The target was a carboxymuconolactone decarboxylase family protein from a Nitrospirota bacterium. Its binding site was a largely helical surface, mixing nonpolar side chains with glutamines and arginines. A 72-residue minibinder lay across it, making contact mainly through its third helix and partly through its second. All structures and binding effects described here were predicted by a model, and none should be taken as an experimental finding.

Target sequence: MTQSPTSSPEMTSILEPIRRQLGFIPNLLDELKKNPAVLRTYLQGQQALASGMLSPREQQAVQLRVSVMNQCTYCQAAHRWLGKQVGLTGEEIQTIERGEVPPKDTDLAGVIHATSLLFERKGWLNPETLQMLERQGVSREKLYEIIAYIGLKTISNYINHVAHTPIDSQFTSSGSQV

Starting binder sequence: DFLRRLFGSPGEDEELDRMFEQYRRAYRRARERAERTGDPDDERAAANAFQNLFFFAFKVVIAYLDYREENR

Given the binder replacements D13T and N48M, the model expected essentially unaltered binding. T13 gave up the aspartate's salt bridge to target R20, while M48 settled against target P56, which the asparagine had only grazed. The effects may have cancelled, or both may have been small. The starting binder remained the working design.

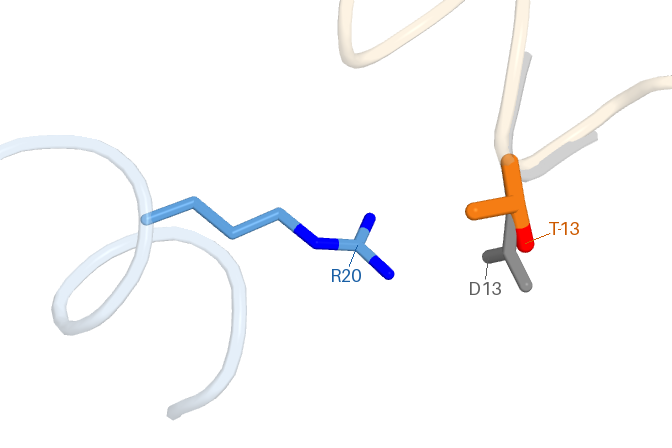
D13T beside target R20, with the old side chain in gray, the new one in orange and target residues in blue. In every panel, a dashed line is a polar contact in that particular model; the text counts only contacts that most of the models share.

With F50A, Q51R, F58Y and I62G, the next candidate was predicted to rank far below the working design as a binder. The model could not place it reliably, so its contacts were unknown. F50 had covered target L82, Q85 and V86, Q51 had hydrogen-bonded to target Q59, and F58 and I62 had shared target L43. Stripping away two large nonpolar side chains was a plausible cause, though no single replacement could be blamed.

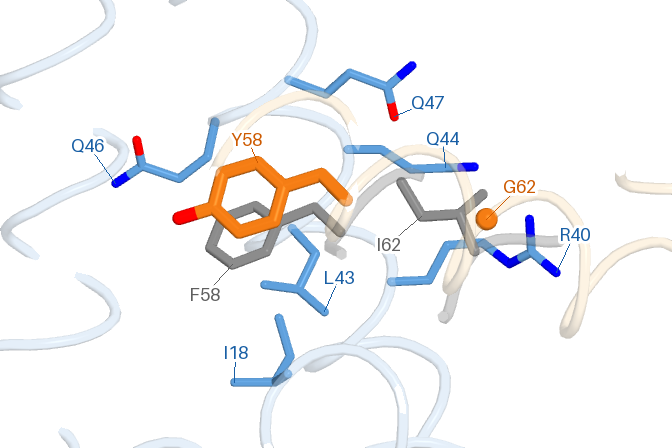
F58Y and I62G near target I18, L43, Q44 and Q46.

Predicted binding strength for the F20L and L65M candidate was higher than for the working design. L20 stayed against target R20 and traded P17 for Q21. M65 kept the leucine's contacts with target I14 and R40 and added P36 and L39, suggesting that a longer, flexible side chain filled this nonpolar patch better. The pair was carried forward.

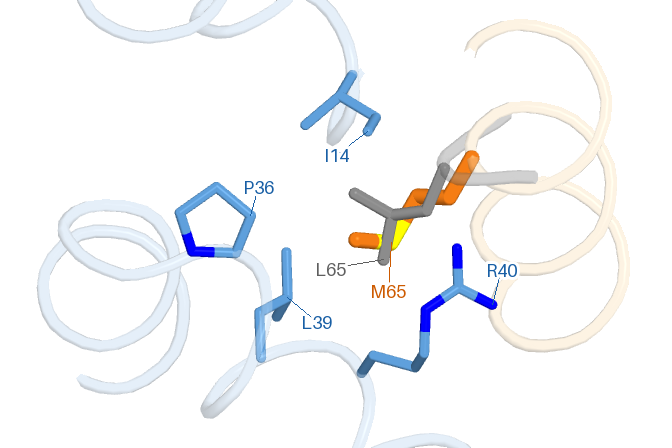
L65M among target I14, P36, L39 and R40.

For F50T, Q51F and V61Y, computed affinity fell far below that of the working design, and no dependable pose emerged. V61 had nestled among target I14, L15, P17, I18 and L43, probably leaving little room for tyrosine. The candidate also gave up the ring at position 50 and the amide that had bonded to target Q59.

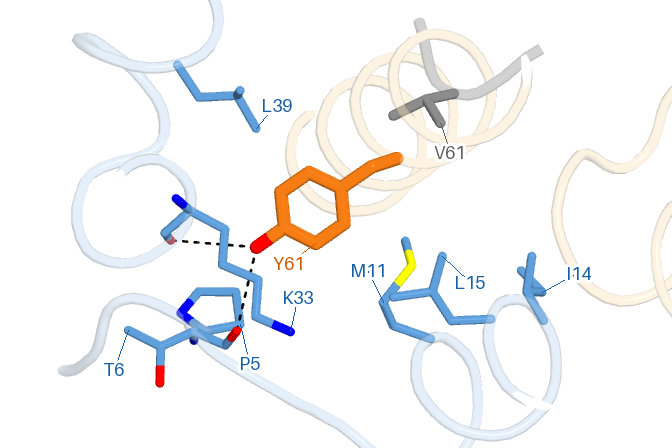
V61Y with target M11, I14, L15 and L39.

The binder bearing D41A, L53F and Y64L was predicted to engage the target more tightly and became the working design. F53 kept the leucine's contacts with target Q21 and V178 and added a hydrogen bond to Q21 involving backbone. L64 rested on target P17, where the tyrosine had met I14. Position 41 made no lasting contact before or after. Elsewhere, binder L16 reached target P17 and R20, and binder Y27 bonded to target Q85, so the gain may have come from a better overall fit.

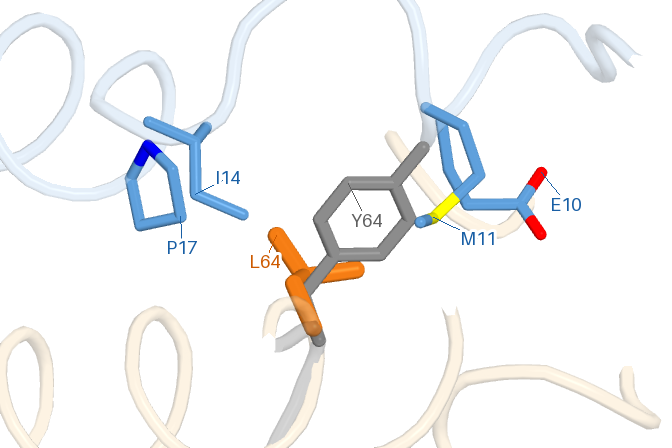
Y64L near target M11, I14 and P17.

The modelled effect of F53T and V61F on binding was strongly detrimental. T53 kept the hydrogen bond to target Q21 but lost the ring's packing on Q21 and V178. F61 left target L15, P17 and I18 and reached L39 and R40, as if too bulky for the valine's niche. Binder L16 also came away from the target.

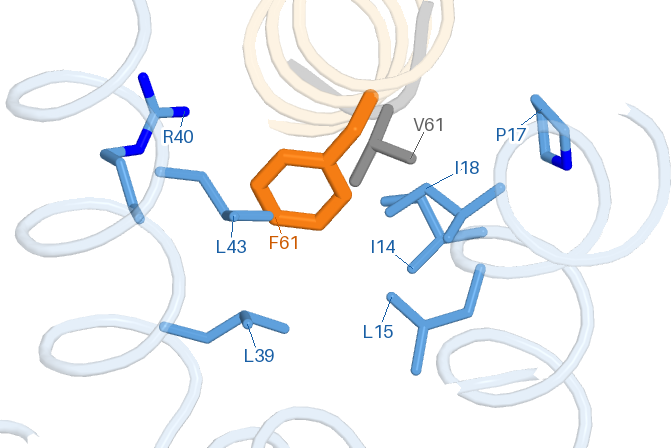
V61F among target I14, L15, P17, I18, L39, R40 and L43.

Given F54L, F55V, L64D and M65Y, the model expected diminished binding. F54 had lain against target L22 and L82, and F55 against target Q46 and A50, but their smaller successors only brushed the surface. D64 put a charge beside nonpolar target I14, and Y65 held target P36 and R40 while losing I14 and L39. Poorer nonpolar packing seemed the common thread.

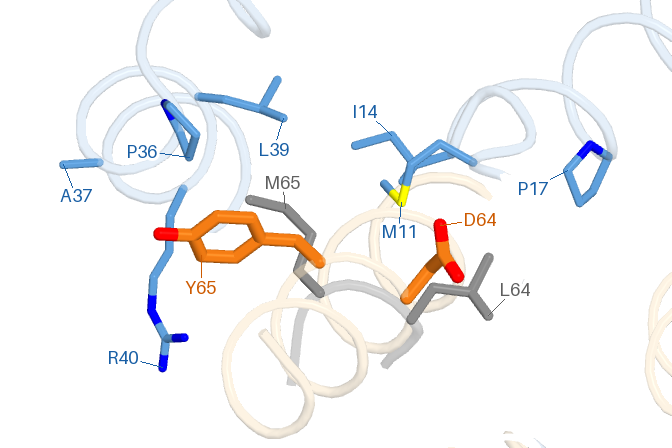
M65Y and L64D near target I14, P17, P36, L39 and R40.

With E12R and F50Q, the candidate was predicted to bind less well than the working design. Q50 formed a hydrogen bond to target Q85 but lost L82 and V178, and binder Y27 lost its own bond to Q85. Since position 12 had scarcely met the target, the missing ring was the likelier cause, with a polar bond apparently a poor substitute.

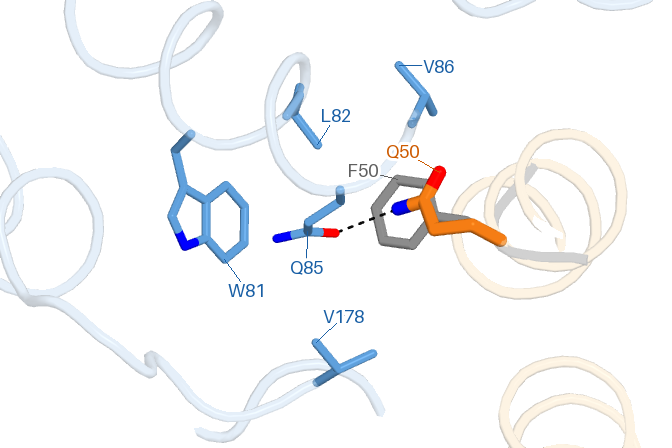
F50Q beside target W81, L82, Q85, V86 and V178.

Predicted binding strength for L20T, R28Y and R68Q seemed about level with the working design, which was kept. T20 still touched target Q21, though no longer R20, and Y28 preserved the arginine's hydrogen bond to the backbone of target V178. Q68 exchanged packing on target M11 and I14 for contact with E10, including a bond to its backbone. These positions appeared fairly tolerant.

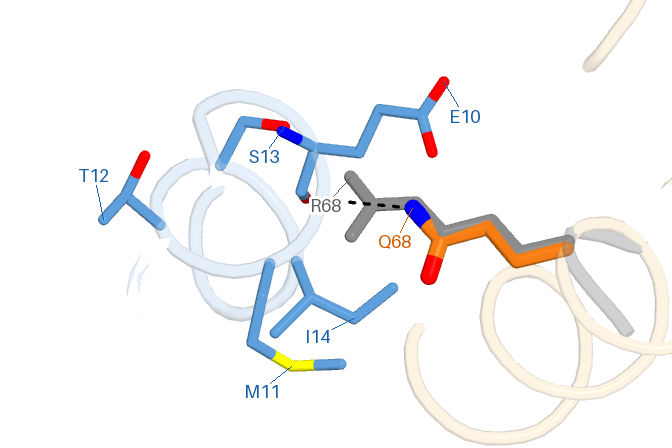
R68Q near target E10, M11 and I14.

For L20Q and D66E, computed affinity was roughly retained, and the working design stayed as it was. Q20 hydrogen-bonded to target Q21 and the backbone of P17, perhaps only enough to repay the cost of shedding water. E66 kept the salt bridge to target R40, suggesting that either acid could serve.

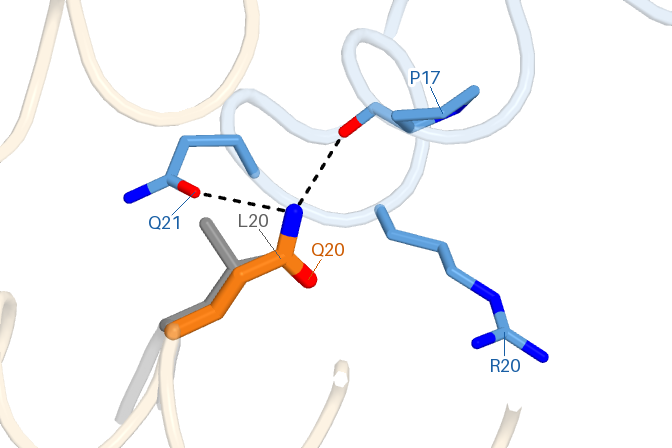
L20Q with target P17, R20 and Q21.

The binder bearing Y27L, F54K, A57H and V61F was predicted to engage the target far less tightly, and its pose was too uncertain to read. A57 and V61 had both sat against target P17 and I18, where two rings may have been too crowded. Lysine also brought a charge to the position that had faced target L22 and L82, and leucine could not repeat Y27's hydrogen bond to target Q85.

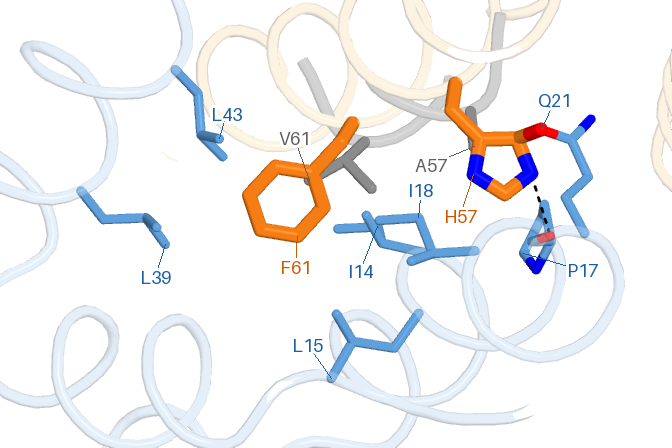
V61F and A57H near target I14, P17, I18, Q21 and L43.

The modelled effect of F53Q, F54S, V61I and R68F on binding was unfavorable. Q53 added a hydrogen bond to target Q21 but lost V178, while S54 lost target L82 and hardly reached L22. I61 kept the valine's partners except target I18, and F68 traded target M11 for E10. The cavity expected from shrinking F54 was one plausible cause.

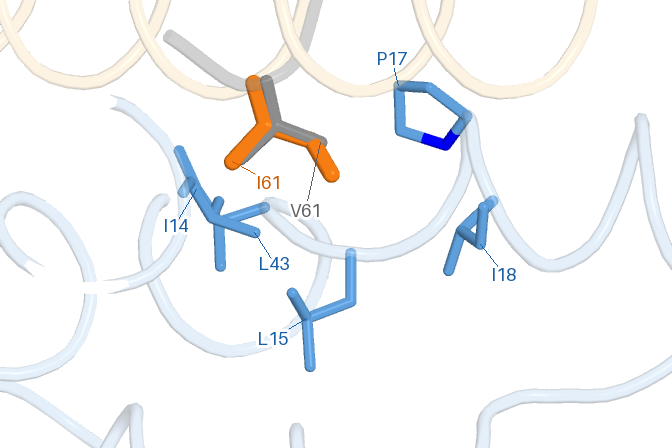
V61I among target I14, L15, P17, I18 and L43.

Given F7A, F50L, F53Y and Y67F, the model expected weaker binding. L50 lost target L82 and V86, so nonpolar character alone did not reproduce the ring's reach. Y53 kept target V178 but lost Q21, and F67 let go of target M11. Position 7 had no stable contact in either form.

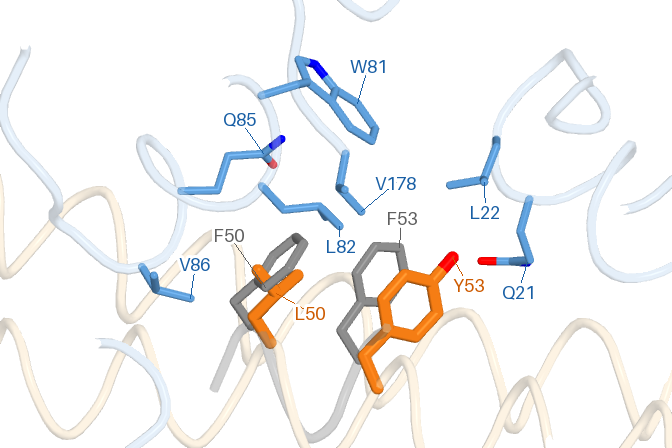
F50L and F53Y near target Q21, L82, Q85, V86 and V178.

With N48R, F55L, A57P and V60A, the candidate was expected to rank above the working design as a binder, and it took over that role. R48 leaned on target P56, and L55 swapped packing on target Q46 and A50 for a hydrogen bond with Q47 involving backbone. P57 kept the alanine's partners, target P17, I18 and Q21, and A60 still met P17. Proline usually strains a helix, and these local contacts did not clearly explain the gain. A small repositioning may have helped, since binder F7 now reached target M11 and binder D13 bonded to target S8.

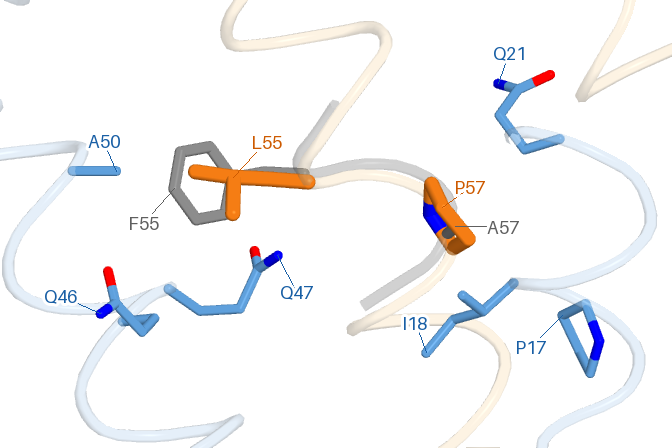
A57P and F55L with target P17, I18, Q21, Q46, Q47 and A50.

Predicted binding strength for F50L, L55Q and L64I was much lower than for the working design. F50 had spanned target W81, L82 and Q85, whereas L50 met only V86. Q55 lay against target Q47 and A50 without the earlier hydrogen bond, and I64 traded target M11 for P17. The result again pointed toward the ring at position 50, without isolating it.

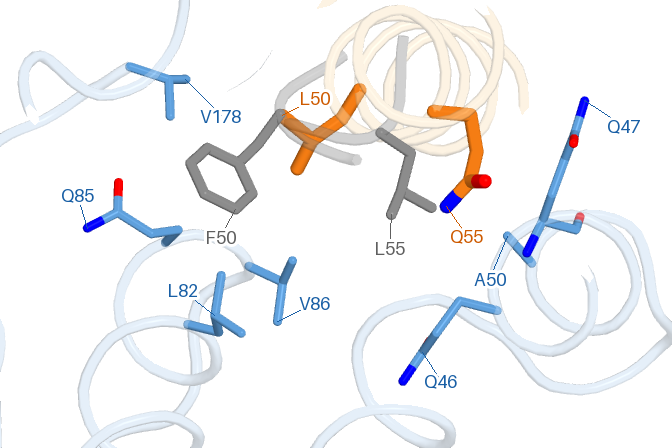
F50L and L55Q near target Q46, Q47, A50, L82, Q85 and V86.

For D17W, Y27H and R31T, computed affinity was diminished. W17 lay against target R20 in place of a salt bridge, and binder D13 lost its bridge as well, probably leaving that charge poorly compensated. H27 and T31 both lost the contacts their predecessors had made with target Q177.

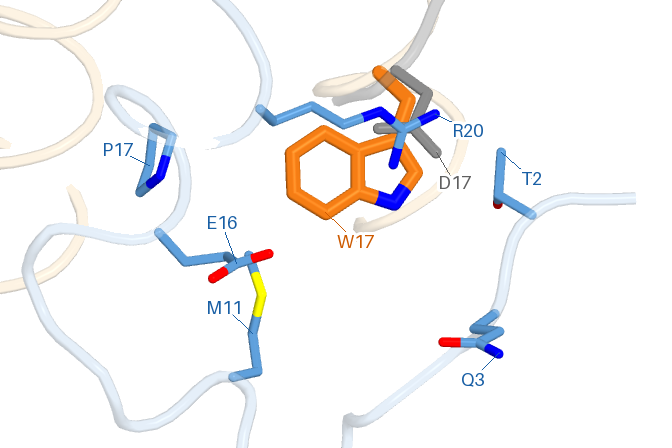
D17W near target M11, E16, P17 and R20.

The best design overall carried F20L, D41A, N48R, L53F, F55L, A57P, V60A, Y64L and L65M. It had a confidently modelled interface and was predicted to bind far better than the starting binder.

Final binder sequence: DFLRRLFGSPGEDEELDRMLEQYRRAYRRARERAERTGDPADERAAARAFQNFFLFPFKAVIALMDYREENR

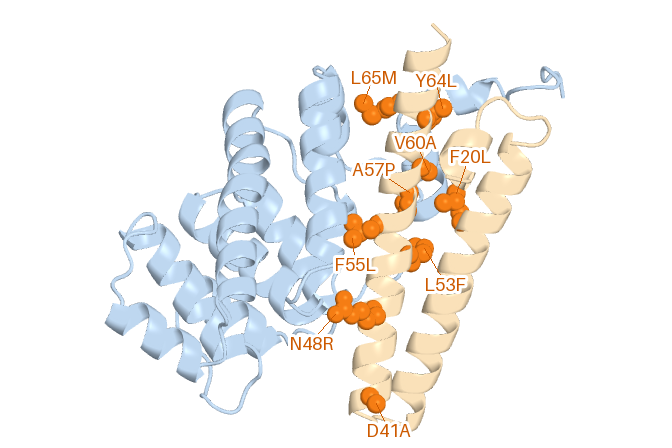
The whole final complex, with the target in pale blue, the binder in pale orange and side chains that differ from the start as orange spheres.

For this target, the predictions favored a nonpolar face on the binder's third helix, though the evidence always came from combined replacements. Phenylalanine was preferred at binder position 50 against target W81, L82 and Q85, at 53 against Q21 and V178, and at 54 against L22 and L82. Compact residues suited positions 57, 60 and especially 61, over the target patch around P17 and I18. Binder F58 and I62 covered target L43, while leucine at 64 and methionine at 65 flanked target I14.

Around that core, the favored designs kept binder Q51 bonded to target Q59 and acids facing the target's arginines: binder D13 and D17 at R20, and binder D66 and E69 at R40. Binder positions 20, 28 and 68 allowed more freedom. The predictions argued against rings at 61, smaller or polar side chains at 50 and 54, and giving up nonpolar packing in those places for an extra hydrogen bond.